Biochemist: Which surface of the target does this antibody Fv cover?

Structural biologist: A largely nonpolar patch of loops and helices, dotted with acidic residues, on a DUF3572 domain-containing protein from Paremcibacter congregatus. All structures and effects here are computed, and none has been confirmed by experiment.

Biochemist: The target sequence is: MGDILDRLDELSLFEGDAESYVLEFVEDRGLLDGLPENLQPYFDTEAFARDMLLGGDIEEVAIMGRRFVVWGC

The starting design, numbered sequentially along each chain rather than by an antibody scheme, is: VH: EVQLVESGPALVKPTQTLTLTCSFSGFSLSTSGTGISWIRQPPGKALEWLALILPNEAPDYITYSSSLKTRLTISKDTSKSQVVLTMTNMDPVDTATYYCARIRFDDDGPGFEFDLWGRGTLVTVSS VL: QPVLTQPPSASGTPGQRVTISCSGSSSNIILFHVSWYQQVPGTAPKLLIYGNSNRPSGVPDRFSGSKSATSASLAISGLQSEDEADYYCAALDNSYLIQWVFGGGTKLTVL

The predicted pose of the binder on its target:
Amino acid sequence: MGDILDRLDELSLFEGDAESYVLEFVEDRGLLDGLPENLQPYFDTEAFARDMLLGGDIEEVAIMGRRFVVWGC
Amino acid sequence: EVQLVESGPALVKPTQTLTLTCSFSGFSLSTSGTGISWIRQPPGKALEWLALILPNEAPDYITYSSSLKTRLTISKDTSKSQVVLTMTNMDPVDTATYYCARIRFDDDGPGFEFDLWGRGTLVTVSS
Amino acid sequence: QPVLTQPPSASGTPGQRVTISCSGSSSNIILFHVSWYQQVPGTAPKLLIYGNSNRPSGVPDRFSGSKSATSASLAISGLQSEDEADYYCAALDNSYLIQWVFGGGTKLTVL
């Protein structure tokens, strides 16, 4: 908590929850290129986000009552 | 009554073109979540997915097995409630039971695939 | 070779628990939900599990599915003689064109 506030200049931030971040992440990297909108129900967003959180790639934090996803330098 | 029925020739000679028809009833294809796939199974072997057609505004969304895409064409005839698969240049290794199957999804959950299957039609490729 | 790898066979005795694995990769099981199909010899496949772990109406709760990393698992508890069948996993794959891929299938024998 205080550690994150002290290190904001060193971290990347995304305002939202891990699942919202994952949707941006996979789109930015083209991991779902060619998947039409009406096949989106077959993408496992929850599992992908859970794997990133458990693997330490990202962390969810609350800063002044707002939710963020943070990841390191 | 909700069902799928495959029809087509039981015997095809090598190099000929196979045409299979999937007649469906009790539901409609829709852009909001209902489409038809073809899957085949050689005798005693594994299932192999072939193609999908999913209605879309224009054009329909169509995808094929990457290994077979140059030989496959899928189309729909909504007025007849049918989906048609064409496979060119048939070979004895293409002998299989051919199934059509439905995909769909609910607003509230993950997609359903292949929640309804036809009984299949055996196609033998032999001279 | 199937993109998803399953053991070719499995066996159990009535009342036991059996698991069937499905190994995939970052282009399929990591990104996409897993479904499972039961095929009694001579019949069409039947949807058993969708969305990793959901049972459609009419599938007994002794069938369960799970997913961890690049692997999925089907578990059958309270094994019964009518469970003797072939079992297939499936998922979307995007290693090239978007397509469904099936596992090679597992023949389950009830001893």

The first variant has heavy-chain G to A at position 109 and E to M at 113, with light-chain N to R at 52. What happens?

Structural biologist: It is predicted to impair binding. Originally, heavy-chain G109 grazes target P41, heavy-chain E113 packs against target Y42, and light-chain N52 hydrogen-bonds to target D44. The variant has no reliable pose, so I can't say which change matters.

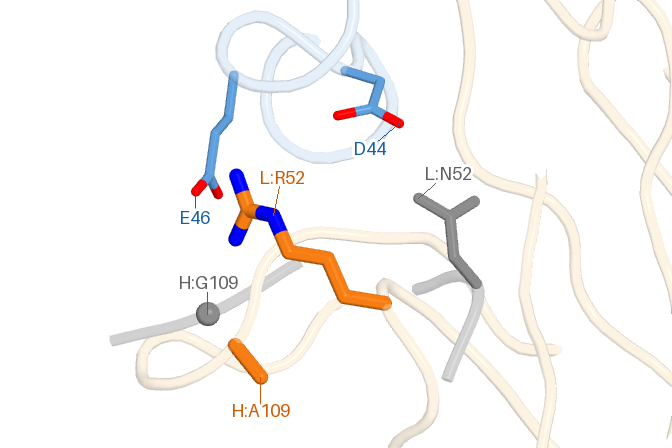
Light-chain N52R and heavy-chain G109A overlaid on the earlier pose near target D44 and E46, with old side chains gray, new ones orange and target residues blue. The close-ups each come from a single predicted structure, whose polar contacts are dashed; a bond that most other predictions lack is treated as absent in the text.

Biochemist: What about heavy-chain T to G at position 31 and Y to M at 61?

Structural biologist: The pair is predicted to diminish binding. T31 only brushes target N38, while Y61 rests on target P36 and L39. Losing that flat ring could be costly, but the variant's placement is uncertain and neither mutation is isolated.

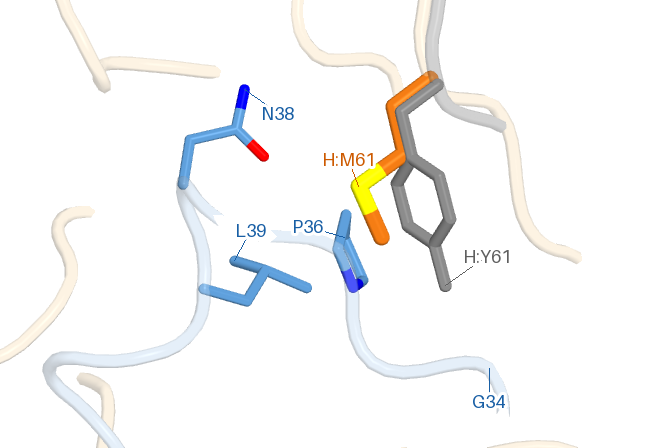
Heavy-chain Y61M overlaid on the earlier pose beside target P36, N38 and L39.

Biochemist: And heavy-chain L to F at position 52 with G to V at 111?

Structural biologist: Predicted binding is about unchanged. F52 covers target L39 as leucine does. V111 trades a backbone hydrogen bond to target P41 for packing on P41 and Y42, and light-chain H33 also loses its bond to P41. Gains and losses may cancel.

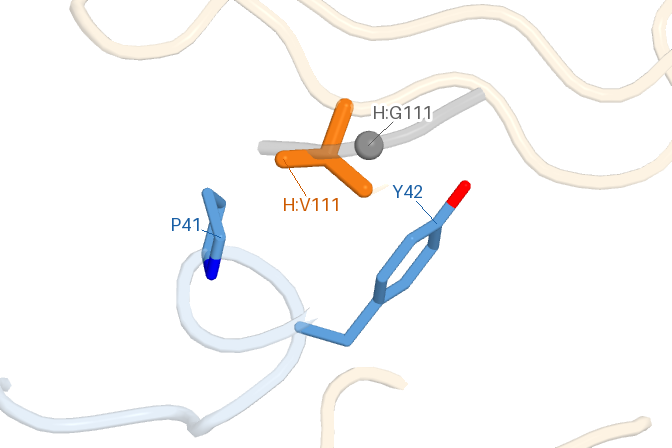
Heavy-chain G111V beside target P41 and Y42.

Biochemist: Next, heavy-chain G to L at position 109 and light-chain F to Y at 32?

Structural biologist: Together they are predicted to impair binding, and no dependable pose emerges. Light-chain F32 sits against target L32, L35 and F43, greasy surroundings that may not suit a hydroxyl. Alternatively, CDR-H3 may need its flexible glycine near target P41.

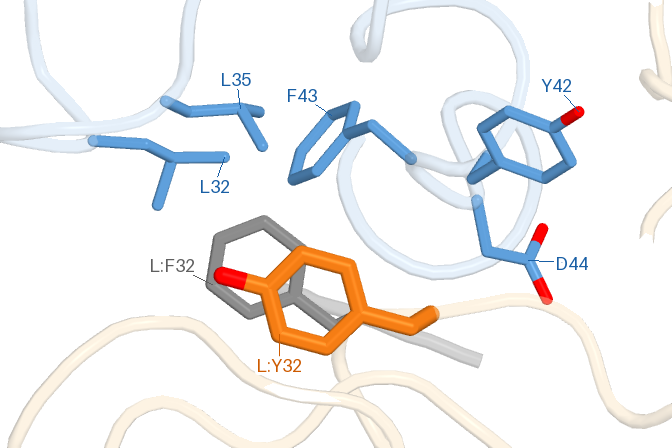
Light-chain F32Y with target L32, L35, Y42, F43 and D44.

Biochemist: How does heavy-chain L to A at position 54 fare?

Structural biologist: It is predicted to diminish binding sharply. L54, in CDR-H2, lies against target N38 and L39. The variant can't be placed confidently, but alanine presumably leaves a gap there.

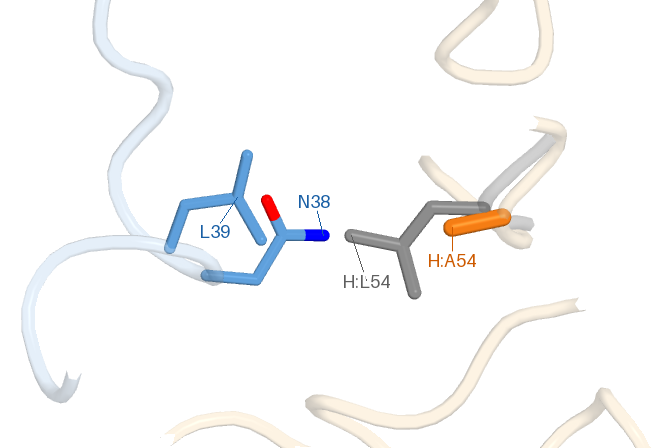
Heavy-chain L54A overlaid on the earlier pose near target N38 and L39.

Biochemist: Now take light-chain I to D at position 30, F to Y at 32 and I to L at 98.

Structural biologist: These are predicted to impair binding severely, leaving the pose unresolved. Beforehand, I30 touches target F48, and F32 and I98 both touch target L35. Aspartate might be repelled by nearby target D51, and Y32 again appears in a weaker prediction, but their effects can't be separated.

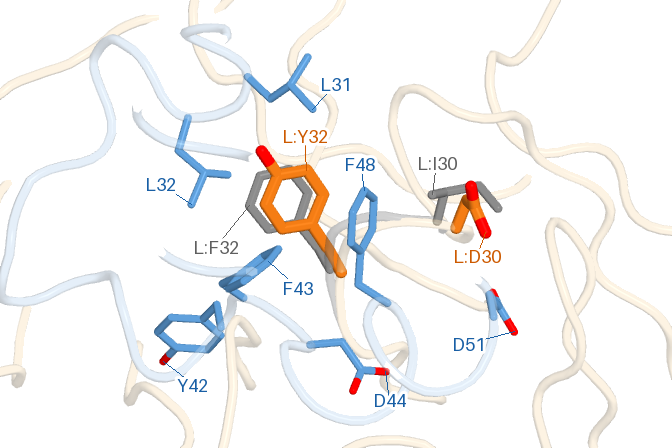
Light-chain F32Y and I30D overlaid on the earlier pose near target L32, F43, F48 and D51.

Biochemist: What does heavy-chain E to V at position 113 do alone?

Structural biologist: That mutation is predicted to diminish binding. Glutamate lies along target Y42, and short, branched valine may fit this CDR-H3 site poorly. Without a trustworthy pose, that remains a guess.

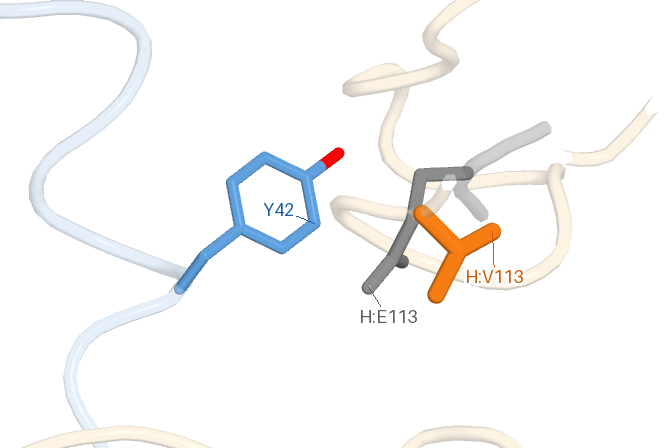
Heavy-chain E113V beside target Y42.

Biochemist: And heavy-chain I to V at position 36, with light-chain I to R at 30 and N to L at 94?

Structural biologist: This variant is predicted to improve binding and becomes the working design. R30 keeps the packing on target F48 and adds a salt bridge to target D51, which suits arginine's long stem and charged tip. L94 gives up a hydrogen bond to the target L31 backbone and settles against target L32 and G34. Light-chain F32 loses target L32 but gains Y42. Heavy-chain position 36 has no steady contact either way. The light-chain mutations look the likelier contributors, though none is isolated.

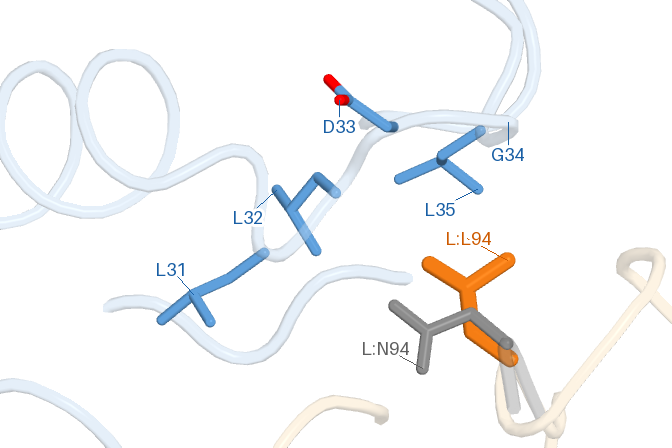
Light-chain N94L beside target residues L31 through L35.

Biochemist: From there, light-chain H to Y at position 33?

Structural biologist: Tyrosine is predicted to boost binding, so it joins the working design. Histidine hydrogen-bonds to the backbone of target P41 and Y42. Tyrosine drops those bonds, stays against target D44 and adds packing on Y42. Heavy-chain G111 also loses its bond to P41, while heavy-chain Y61 gains contact with target L39. I infer that the larger ring's fit outweighs the lost bonds.

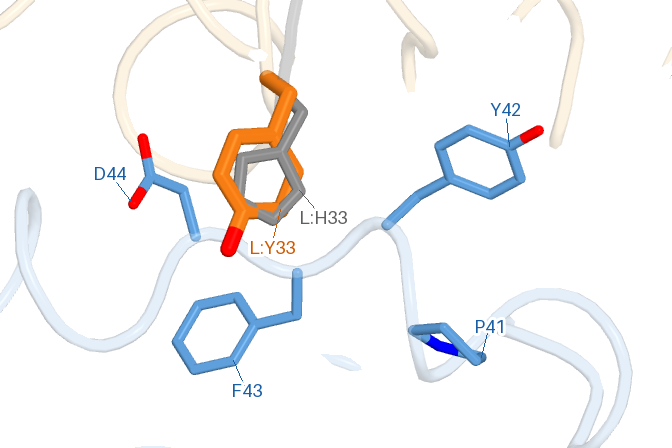
Light-chain H33Y with target P41, Y42, F43 and D44.

Biochemist: What about heavy-chain F to L at position 112 and E to Q at 113?

Structural biologist: The combination is predicted to impair binding. L112 keeps the backbone hydrogen bond to target Y42 and adds packing there. Q113 skims Y42, where glutamate currently has no steady contact. These contacts don't explain the decline.

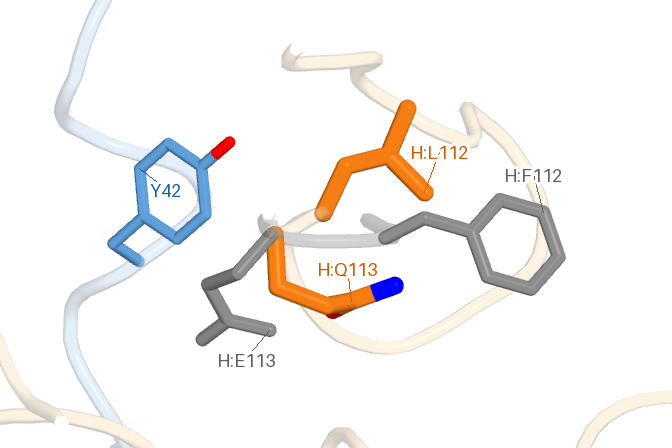
Heavy-chain F112L and E113Q near target Y42.

Biochemist: And heavy-chain L to E at position 54?

Structural biologist: Glutamate is predicted to diminish binding greatly. Leucine now only lightly touches target N38 and L39, whereas glutamate packs against N38 and hydrogen-bonds to it. Heavy-chain R104 gains a bond to target Y42, but heavy-chain F105 loses target P41 and light-chain L94 loses target G34. Taken with the alanine result, this suggests the site needs nonpolar bulk.

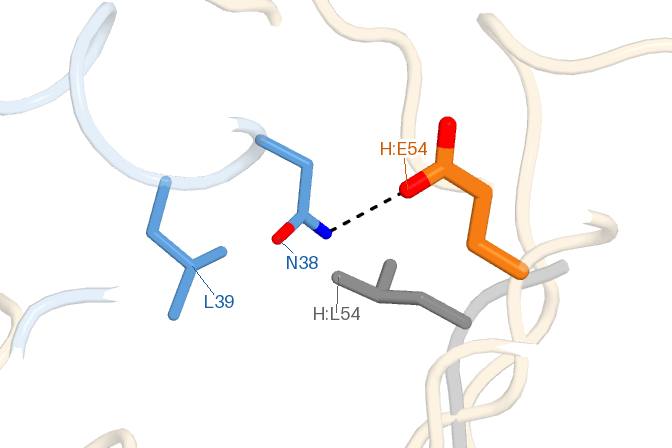
Heavy-chain L54E beside target N38 and L39.

Biochemist: Then heavy-chain N to T at position 56?

Structural biologist: No real change in binding is predicted. Both small polar side chains only graze target N38, so the working design stands.

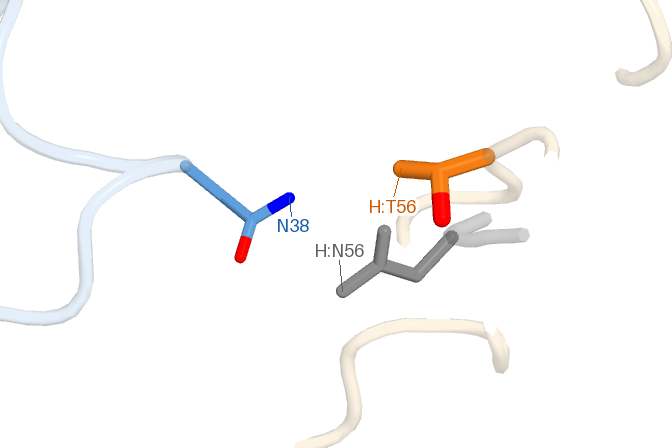
Heavy-chain N56T near target N38.

Biochemist: How about heavy-chain N to S at position 56 and F to I at 105, plus light-chain L to I at 92?

Structural biologist: Binding is expected to stay much the same. S56 has no steady hold on target N38. I105 extends the packing from target P41 to L39 and Y42, while I92 keeps Y42 but loses L39. Light-chain W100 picks up L39, and light-chain F32 regains target L32. The nonpolar contacts seem merely redistributed, and nothing is carried forward.

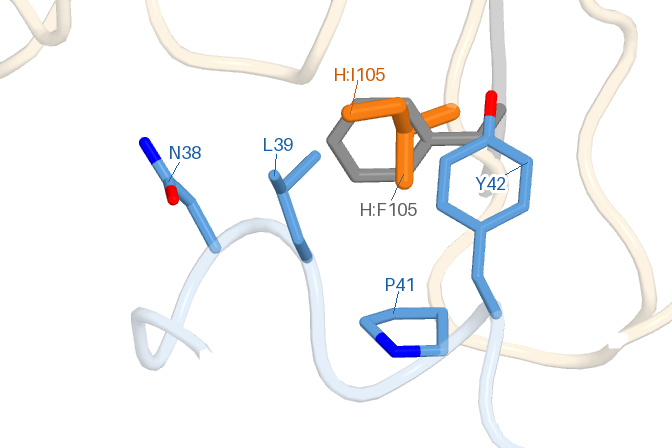
Heavy-chain F105I with target N38, L39, P41 and Y42.

Biochemist: Next, heavy-chain N to I at position 56 and I to H at 103?

Structural biologist: They are predicted to improve binding, and both enter the working design. I56 packs against target N38, perhaps filling space that asparagine, threonine and serine leave open. Position 103 has no steady contact before or after, but could reshape CDR-H3, where E113 gains a hydrogen bond to target Y42. Heavy-chain Y61 loses target L39, and light-chain L94 loses target G34. Either mutation could be responsible.

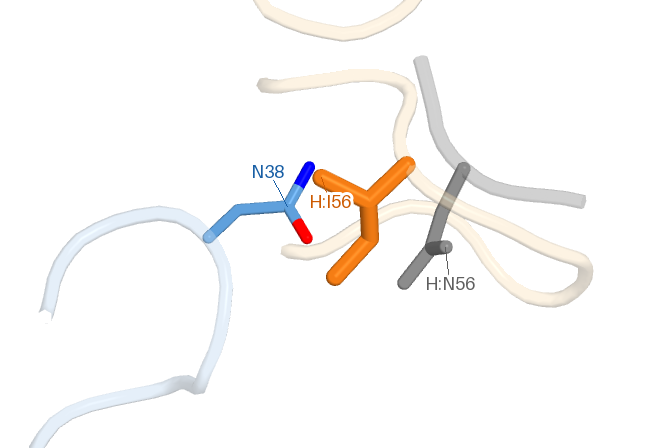
Heavy-chain N56I beside target N38.

Biochemist: What of heavy-chain I to N at position 56 with light-chain L to I at 94?

Structural biologist: That pairing is predicted to impair binding severely. N56 returns to brushing target N38, and I94 scarcely reaches target L31 and L32, whereas leucine packs on L32. Heavy-chain F112 loses its packing on target L39 and Y42, and heavy-chain E113 its bond to Y42. New contacts from heavy-chain P55 and Y61 and light-chain Y33 apparently don't compensate. Shape may matter at both mutated sites.

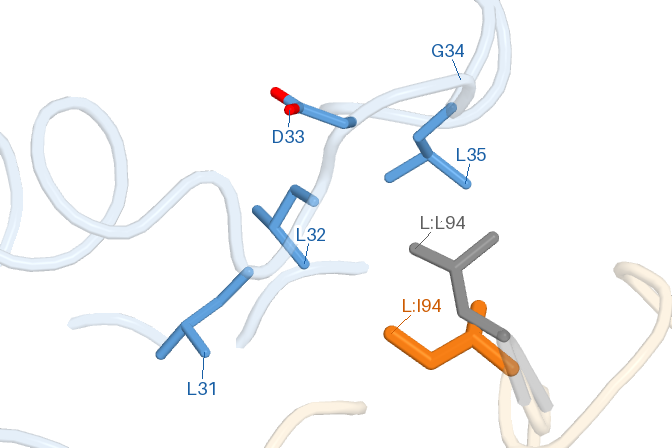
Light-chain L94I beside target residues L31 through L35.

Biochemist: And light-chain I to V at position 98?

Structural biologist: The predicted effect on binding is negligible. Valine still reaches target L35, and heavy-chain F105 gains contact with target L39. The extra carbon seems dispensable, but the working design keeps isoleucine.

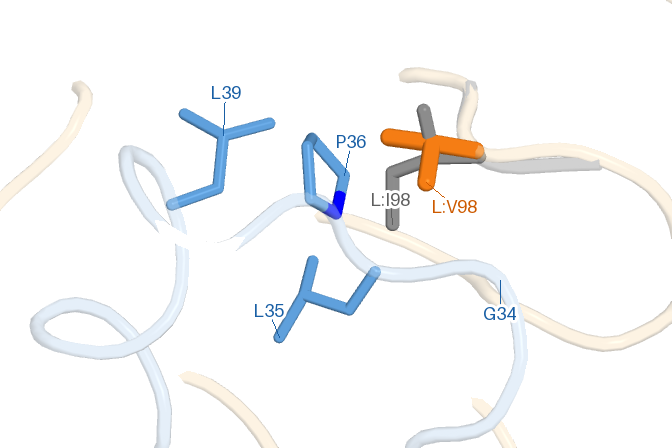
Light-chain I98V with target G34, L35, P36 and L39.

Biochemist: Which design comes out best overall?

Structural biologist: The one carrying heavy-chain I36V, N56I and I103H with light-chain I30R, H33Y and N94L. It is predicted to bind far better than the start, with moderate confidence in its interface. Its sequence is: VH: EVQLVESGPALVKPTQTLTLTCSFSGFSLSTSGTGVSWIRQPPGKALEWLALILPIEAPDYITYSSSLKTRLTISKDTSKSQVVLTMTNMDPVDTATYYCARHRFDDDGPGFEFDLWGRGTLVTVSS VL: QPVLTQPPSASGTPGQRVTISCSGSSSNIRLFYVSWYQQVPGTAPKLLIYGNSNRPSGVPDRFSGSKSATSASLAISGLQSEDEADYYCAALDLSYLIQWVFGGGTKLTVL

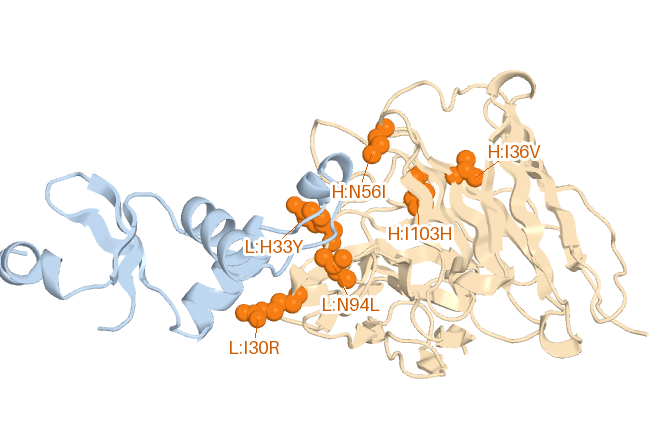
The final complex, with the target pale blue, the binder pale orange and side chains that differ from the start as orange spheres.

Biochemist: So what does this target want from a binder?

Structural biologist: The predictions favor close packing around target Y42, here from light-chain F32, Y33, L92 and W100 and heavy-chain P110, F112 and E113, whose glutamate also hydrogen-bonds to it. They favor sizeable nonpolar side chains at heavy-chain 54, 56 and 61 over target L39, N38 and P36, and at light-chain 31, 32, 94 and 98 over target L32, L35, F43 and F48. Positive or polar partners suit the acidic residues: light-chain R30 for target D51, and light-chain K67 and N52 for target D44.

Above all, they argue against shrinking heavy-chain L54 or making it acidic, and also against valine at heavy-chain 113. With less certainty, since these appear only in combinations, they disfavor replacing heavy-chain G109 or Y61, and light-chain D30, Y32 or I94.